User: The target is UPF0235 protein SAMN02745166_02012, from Verrucomicrobiota.

Target sequence: MNAENLTQLVVRVTPNARKSEILNWGMDEKGRSVLLLKLGAPPVDGKANTELIQFLAKTLGCSKSQITLLRGEGSRQKVLELPQSAYDKLPAVK

Starting nanobody sequence: EVQLVESGGGLVQPGGSLTLSCAASGFTVSSYLTAWYRQAPGKKRELVAAINFVGVTGYMDSVKGRFTISRDNAKNSVYLQMNSLRAEDTAVYYCARFRRGAGYVDSWGQGTLVTVSS

Folding the sequences together gives this model.
Amino acid sequence: MNAENLTQLVVRVTPNARKSEILNWGMDEKGRSVLLLKLGAPPVDGKANTELIQFLAKTLGCSKSQITLLRGEGSRQKVLELPQSAYDKLPAVK
Amino acid sequence: EVQLVESGGGLVQPGGSLTLSCAASGFTVSSYLTAWYRQAPGKKRELVAAINFVGVTGYMDSVKGRFTISRDNAKNSVYLQMNSLRAEDTAVYYCARFRRGAGYVDSWGQGTLVTVSS
């Protein structure tokens, strides 16, 4: 396994969309940048979390095993851990 | 070497205005989240305002509507316009850069003192 630097990504998800897509960036009350995205999955039985990880892995060109859900399993705002190189590929949409 | 140099602090009367500047070097300011923090004597350093890499801004409640953070990419600089200043705004103001992705500061400036006194 590569010993790559890890970082965190804060997301806010809207489930039950027609398809998964990145919307834009916002900011939370702690000053953290928050990526807003829609998920083409219902918010039940972990399906939204599974889709989130799969969508990001595909979008960022990394494996699902490189993305860890650290917090927010049952919440719309979630904190993920992922490689810095994957984070750097995120689009700068406002 | 990453450096953040604050300027523009001084003595001002209540209701007055000041503009703080943060000149950045060693990195491109528009690629990072940059924030203003402040610290009064005997108190913990607190987040005042932030601007992220796409230009989204945030403010603590007590300064919302009075302070404006902005960025000039050509000058590689971040500003804090402070209006309607109050005695409780007296503090050393620090410019800070957040590590990309992470929710913590990885670089601090030396600070600039703002004193609001009648």

All structures and binding effects here are model predictions, so experiments might show something different.

With each chain numbered sequentially, what does the binder edit V56Q do in the first trial?

Expert: V56, in CDR2, rests against target G26 and K94. The variant is predicted to bind far more weakly. It has no reliable pose, so the cause is uncertain, and the starting design remains the current lead.

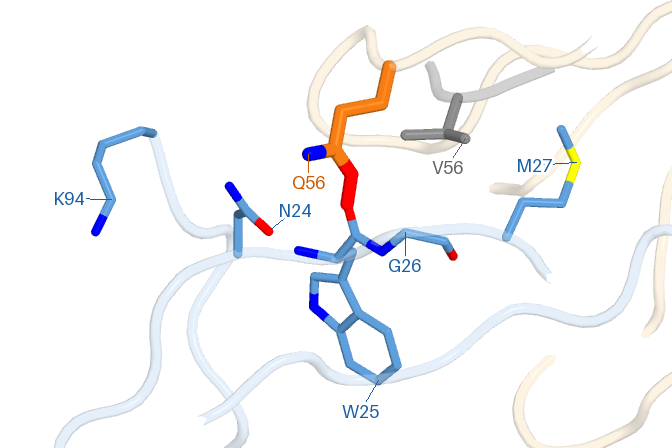
V56Q near target W25, G26 and K94, with the old side chain gray, the new one orange and target residues blue. Only one of the repeated predictions is pictured each time, with dashes for its possible hydrogen bonds; the discussion ignores those that don't recur across predictions.

User: What about G58V, also in CDR2?

Expert: G58 only grazes target M27. The modelled interaction gets much weaker, and no dependable pose emerges. Valine may be hard to accommodate among this design's side chains.

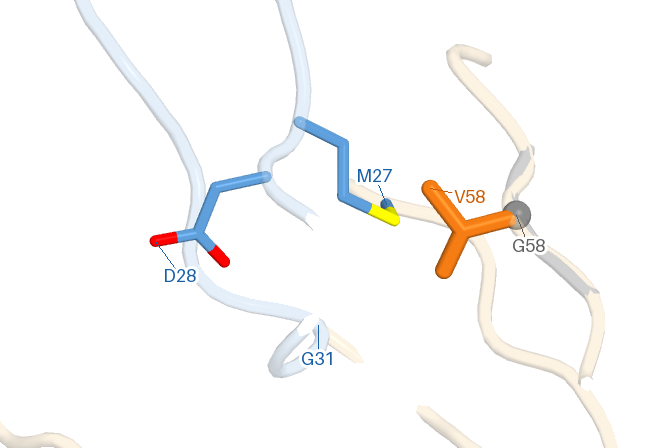
G58V laid onto the earlier design's pose, near target M27, D28 and G31.

User: How does L33T in CDR1 fare?

Expert: Binder L33 lightly touches target M27, G31 and S33. This variant is expected to be a much stronger binder and becomes the current lead. T33 keeps those light contacts, while binder F98 gains packing against target G31 and binder V56 loses target K94. The smaller residue may let its neighbours settle better.

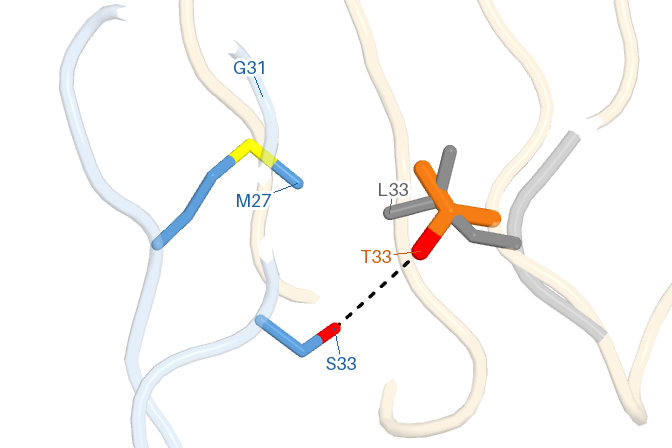
L33T beside target M27, G31 and S33.

User: And G58V on this new background?

Expert: G58 still just brushes target M27. This time predicted binding is essentially unchanged, and the edit is not kept. V58 packs against M27 without evident benefit. Since only L33T separates the two backgrounds, threonine may leave room that leucine denies.

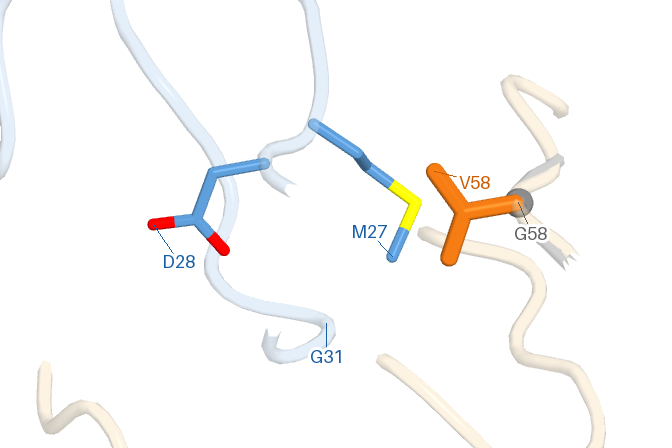
G58V beside target M27, D28 and G31.

User: What happens with F53V?

Expert: F53, in CDR2, lies against target W25, A92 and V93. The edit is predicted to destabilize the complex greatly. There is no trustworthy pose, but valine is probably too short to cover this hydrophobic patch.

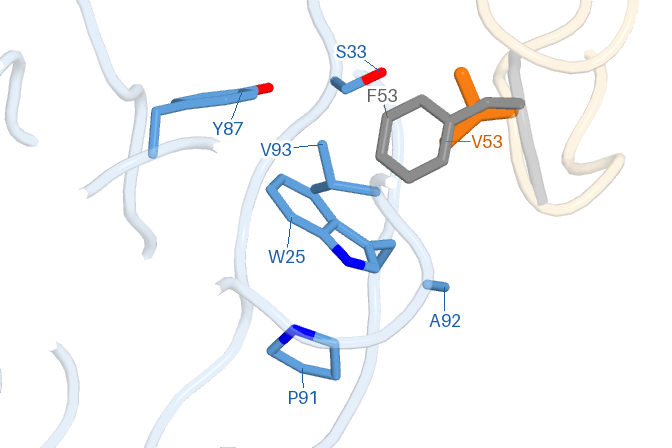
F53V laid onto the earlier design's pose, near target W25, A92 and V93.

User: What does G103P do in CDR3?

Expert: G103 makes marginal contact with target R32. With proline, the modelled interaction gets weaker. P103 does pack against R32, but the loop may need glycine's backbone freedom more than that contact.

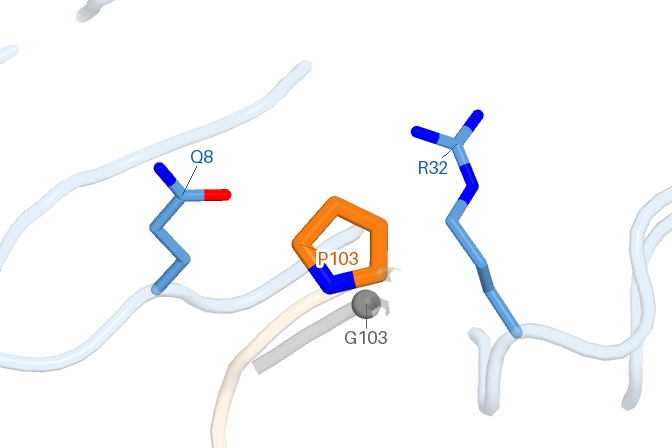
G103P near target Q8 and R32.

User: How about F53P?

Expert: This replaces the ring that meets target W25, A92 and V93. The variant is expected to be a far weaker binder and cannot be placed with confidence. Proline offers less nonpolar surface and may also distort CDR2.

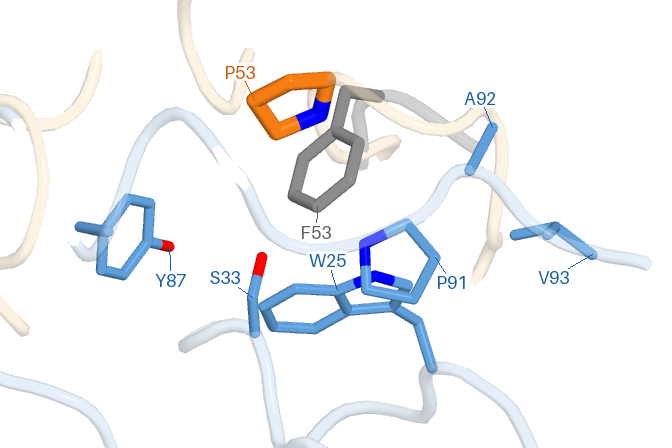
F53P beside target W25, A92 and V93.

User: And F53S?

Expert: The starting point is again F53 against target W25, A92 and V93. The serine variant is predicted to bind much more weakly, also without a reliable pose. The three replacements differ chemically, which suggests that losing the large aromatic ring is the shared cost.

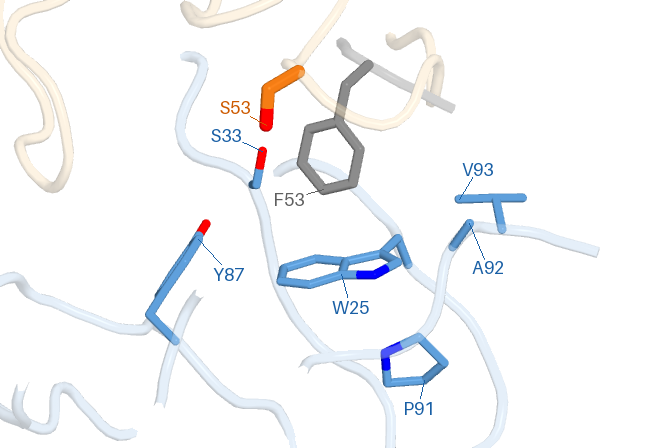
F53S beside target W25, A92 and V93.

User: What comes of R100F?

Expert: R100, in CDR3, forms a salt bridge with target D88, and its backbone hydrogen-bonds to target T7. The modelled interaction gets far weaker. F100 lies against target Q84 and Y87 instead, and that packing apparently cannot replace the polar bonds.

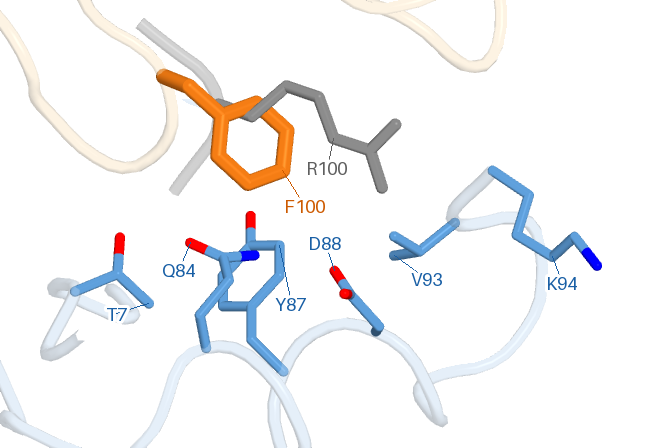
R100F among target T7, Q84, Y87 and D88.

User: What does the T33N trial show?

Expert: Binder T33 skims target M27, G31 and S33. Asparagine is predicted to destabilize the complex. It keeps only the light touch on S33, and binder F98 loses target G31. Binder R100 trades its salt bridge for packing and a backbone hydrogen bond with target Y87. Position 33 thus seems to influence how CDR3 sits.

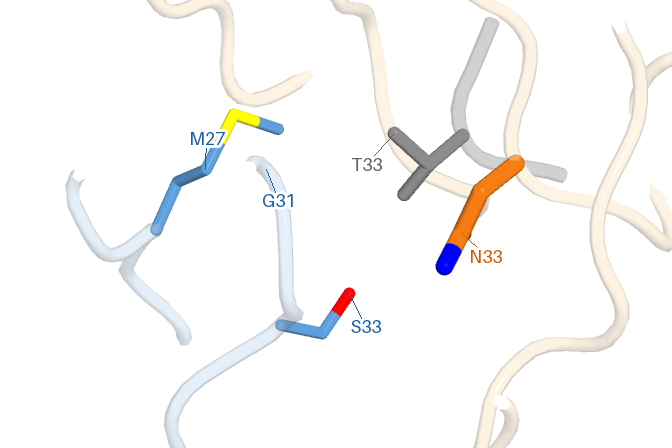
T33N beside target M27, G31 and S33.

User: How does A50I turn out?

Expert: A50, in CDR2, sits against target M27. The variant is predicted to bind far more weakly. No convincing pose results, plausibly because isoleucine overfills a space suited to a methyl group.

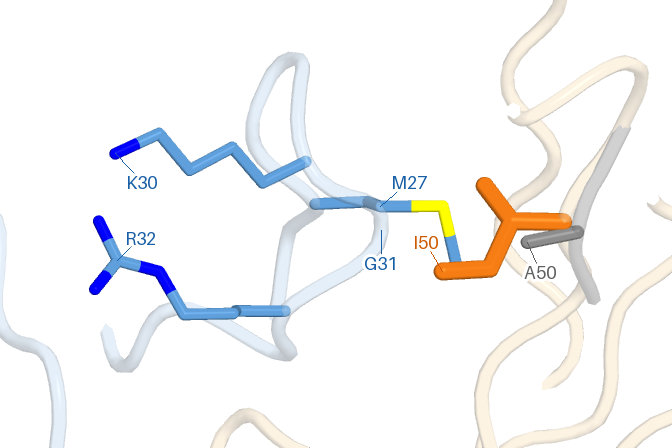
A50I laid onto the earlier design's pose, near target M27, K30 and G31.

User: And V54I?

Expert: V54, in CDR2, leans on target W25. The isoleucine version is expected to be a weaker binder. I54 keeps W25 and also reaches target A92, so the contacts do not explain the loss.

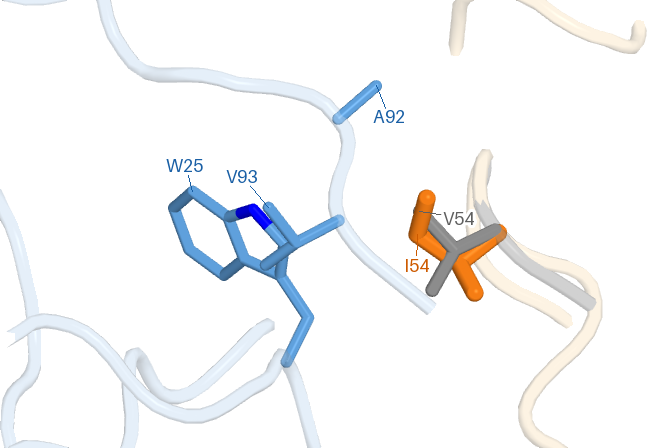
V54I near target W25, A92 and V93.

User: What about A102G?

Expert: A102, in CDR3, has only glancing contact with target T7 and Q8. The variant is predicted to bind more tightly and becomes the current lead, with L33T retained. G102 forms a backbone-to-backbone hydrogen bond with Q8, probably because glycine's flexibility lets the loop align with that target strand.

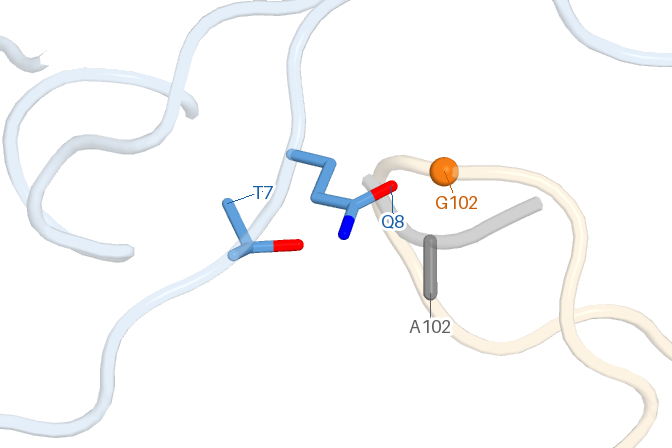
A102G beside target T7 and Q8.

User: What does R100P do from there?

Expert: R100 now hydrogen-bonds to the backbone of target K94, besides engaging T7 and D88. The edit is predicted to destabilize the complex severely. P100 merely grazes T7, and binder G102 loses its bond to target Q8. Proline has neither a positive charge nor a backbone NH, which likely accounts for much of this.

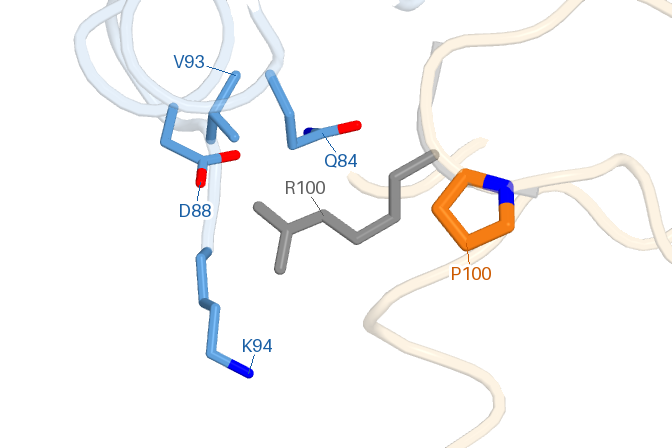
R100P near target Q84, D88 and K94.

User: How does G103Q fare?

Expert: G103 scarcely contacts target R32. The modelled interaction gets weaker with glutamine. Q103 packs against target V10 and R32, and binder T33 gains a hydrogen bond to target S33, but binder G102 loses its bond to target Q8. As with proline, restricting the loop may cost more than the packing returns.

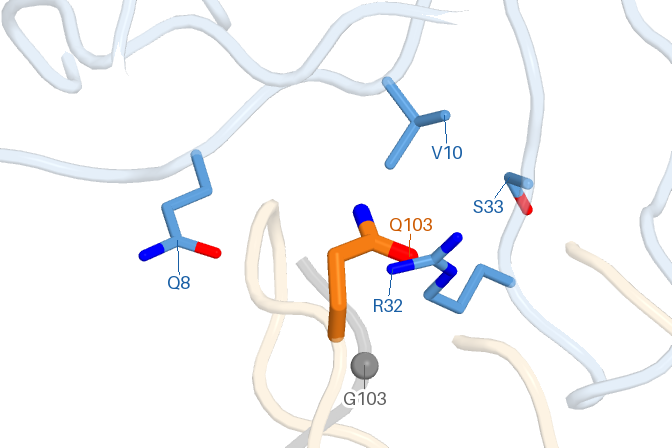
G103Q among target Q8, V10, R32 and S33.

User: What happens with V56Q on the current lead?

Expert: Here V56 rests on target G26. The variant is again expected to be a much weaker binder. Q56 keeps that contact and hydrogen-bonds to the backbone of target W25, but binder N52 loses its bond to the G26 backbone. The longer polar side chain may disturb its neighbour.

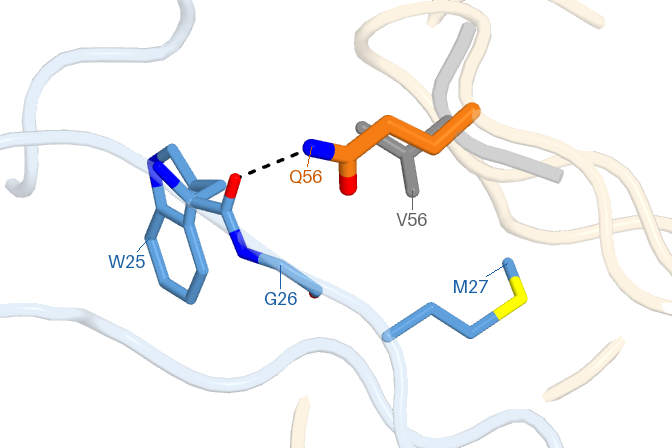
V56Q beside target W25, G26 and M27.

User: And N52V?

Expert: N52, in CDR2, hydrogen-bonds to target S33 and the G26 backbone while touching M27. The valine variant is predicted to bind far more weakly, and its pose is uncertain. The likely reason is that valine's side chain can make neither bond.

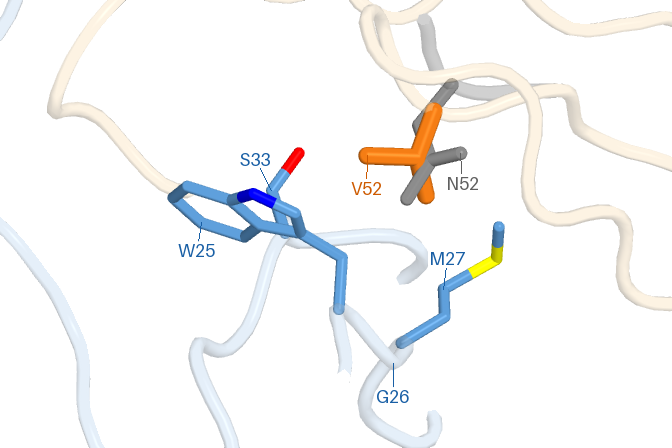
N52V near target G26, M27 and S33.

User: What does G101A do?

Expert: G101, in CDR3, brushes target T7, Q8 and Y87. The modelled interaction gets much weaker. A101 presses against T7 and Y87, and the backbone hydrogen bond of binder R100 switches from T7 to Y87. Even a methyl group seems enough to shift the loop.

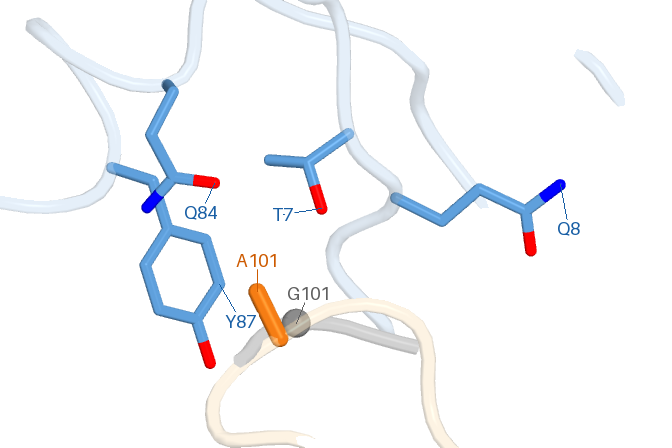
G101A among target T7, Q8, Q84 and Y87.

User: How about G102R?

Expert: G102 pairs its backbone with that of target Q8. Arginine is predicted to destabilize the complex. R102 packs against Q8 but lacks the hydrogen bond, as alanine does, suggesting that this geometry favors glycine.

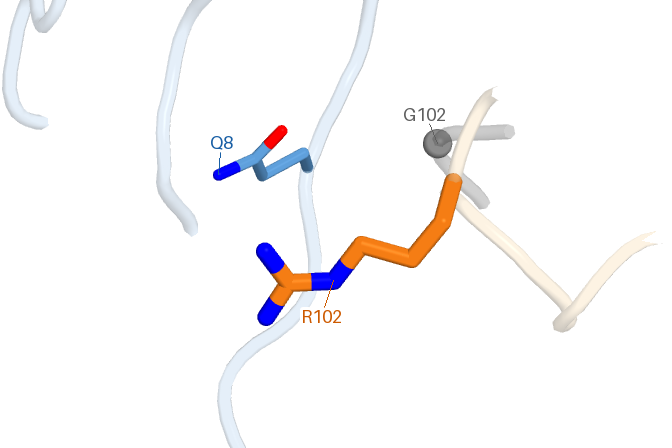
G102R beside target Q8.

User: Which design is best overall, and what does this target want from a binder?

Expert: The best design carries L33T and A102G. It is expected to be a much stronger binder than the start, and its interface is predicted with confidence.

Final sequence: EVQLVESGGGLVQPGGSLTLSCAASGFTVSSYTTAWYRQAPGKKRELVAAINFVGVTGYMDSVKGRFTISRDNAKNSVYLQMNSLRAEDTAVYYCARFRRGGGYVDSWGQGTLVTVSS

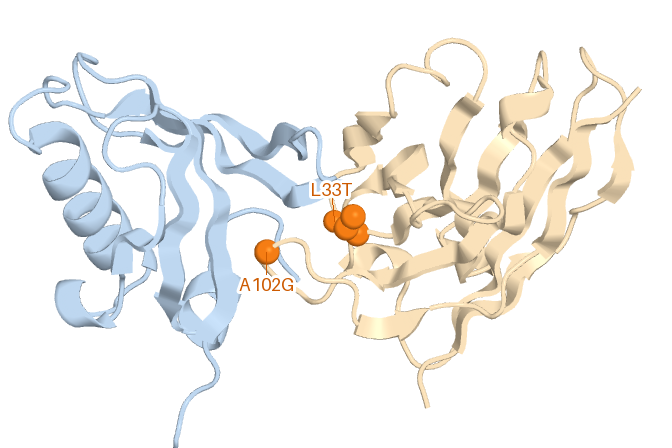
The whole final complex, with the target pale blue, the binder pale orange and the side chains that differ from the start as orange spheres.

The predictions favor a CDR2 fitted closely to the target strand from W25 to M27. On the binder, that means a small A50, a hydrogen-bonding N52, compact valines at 54 and 56, and an aromatic F53 covering target W25, A92 and V93. In CDR1, threonine at 33 is preferred to leucine or asparagine, and comes with binder F98 resting on target G31. Framework L47 also meets target K30, though no trial tests it.

In CDR3, the predictions favor a positively charged R100 paired with target D88, followed by glycines at 101 to 103, which appear to let the backbone bond to target T7 and Q8. They argue against removing the F53 ring, the N52 amide or the R100 charge, and against adding bulk at the small positions, where extra packing often comes at the expense of a backbone hydrogen bond.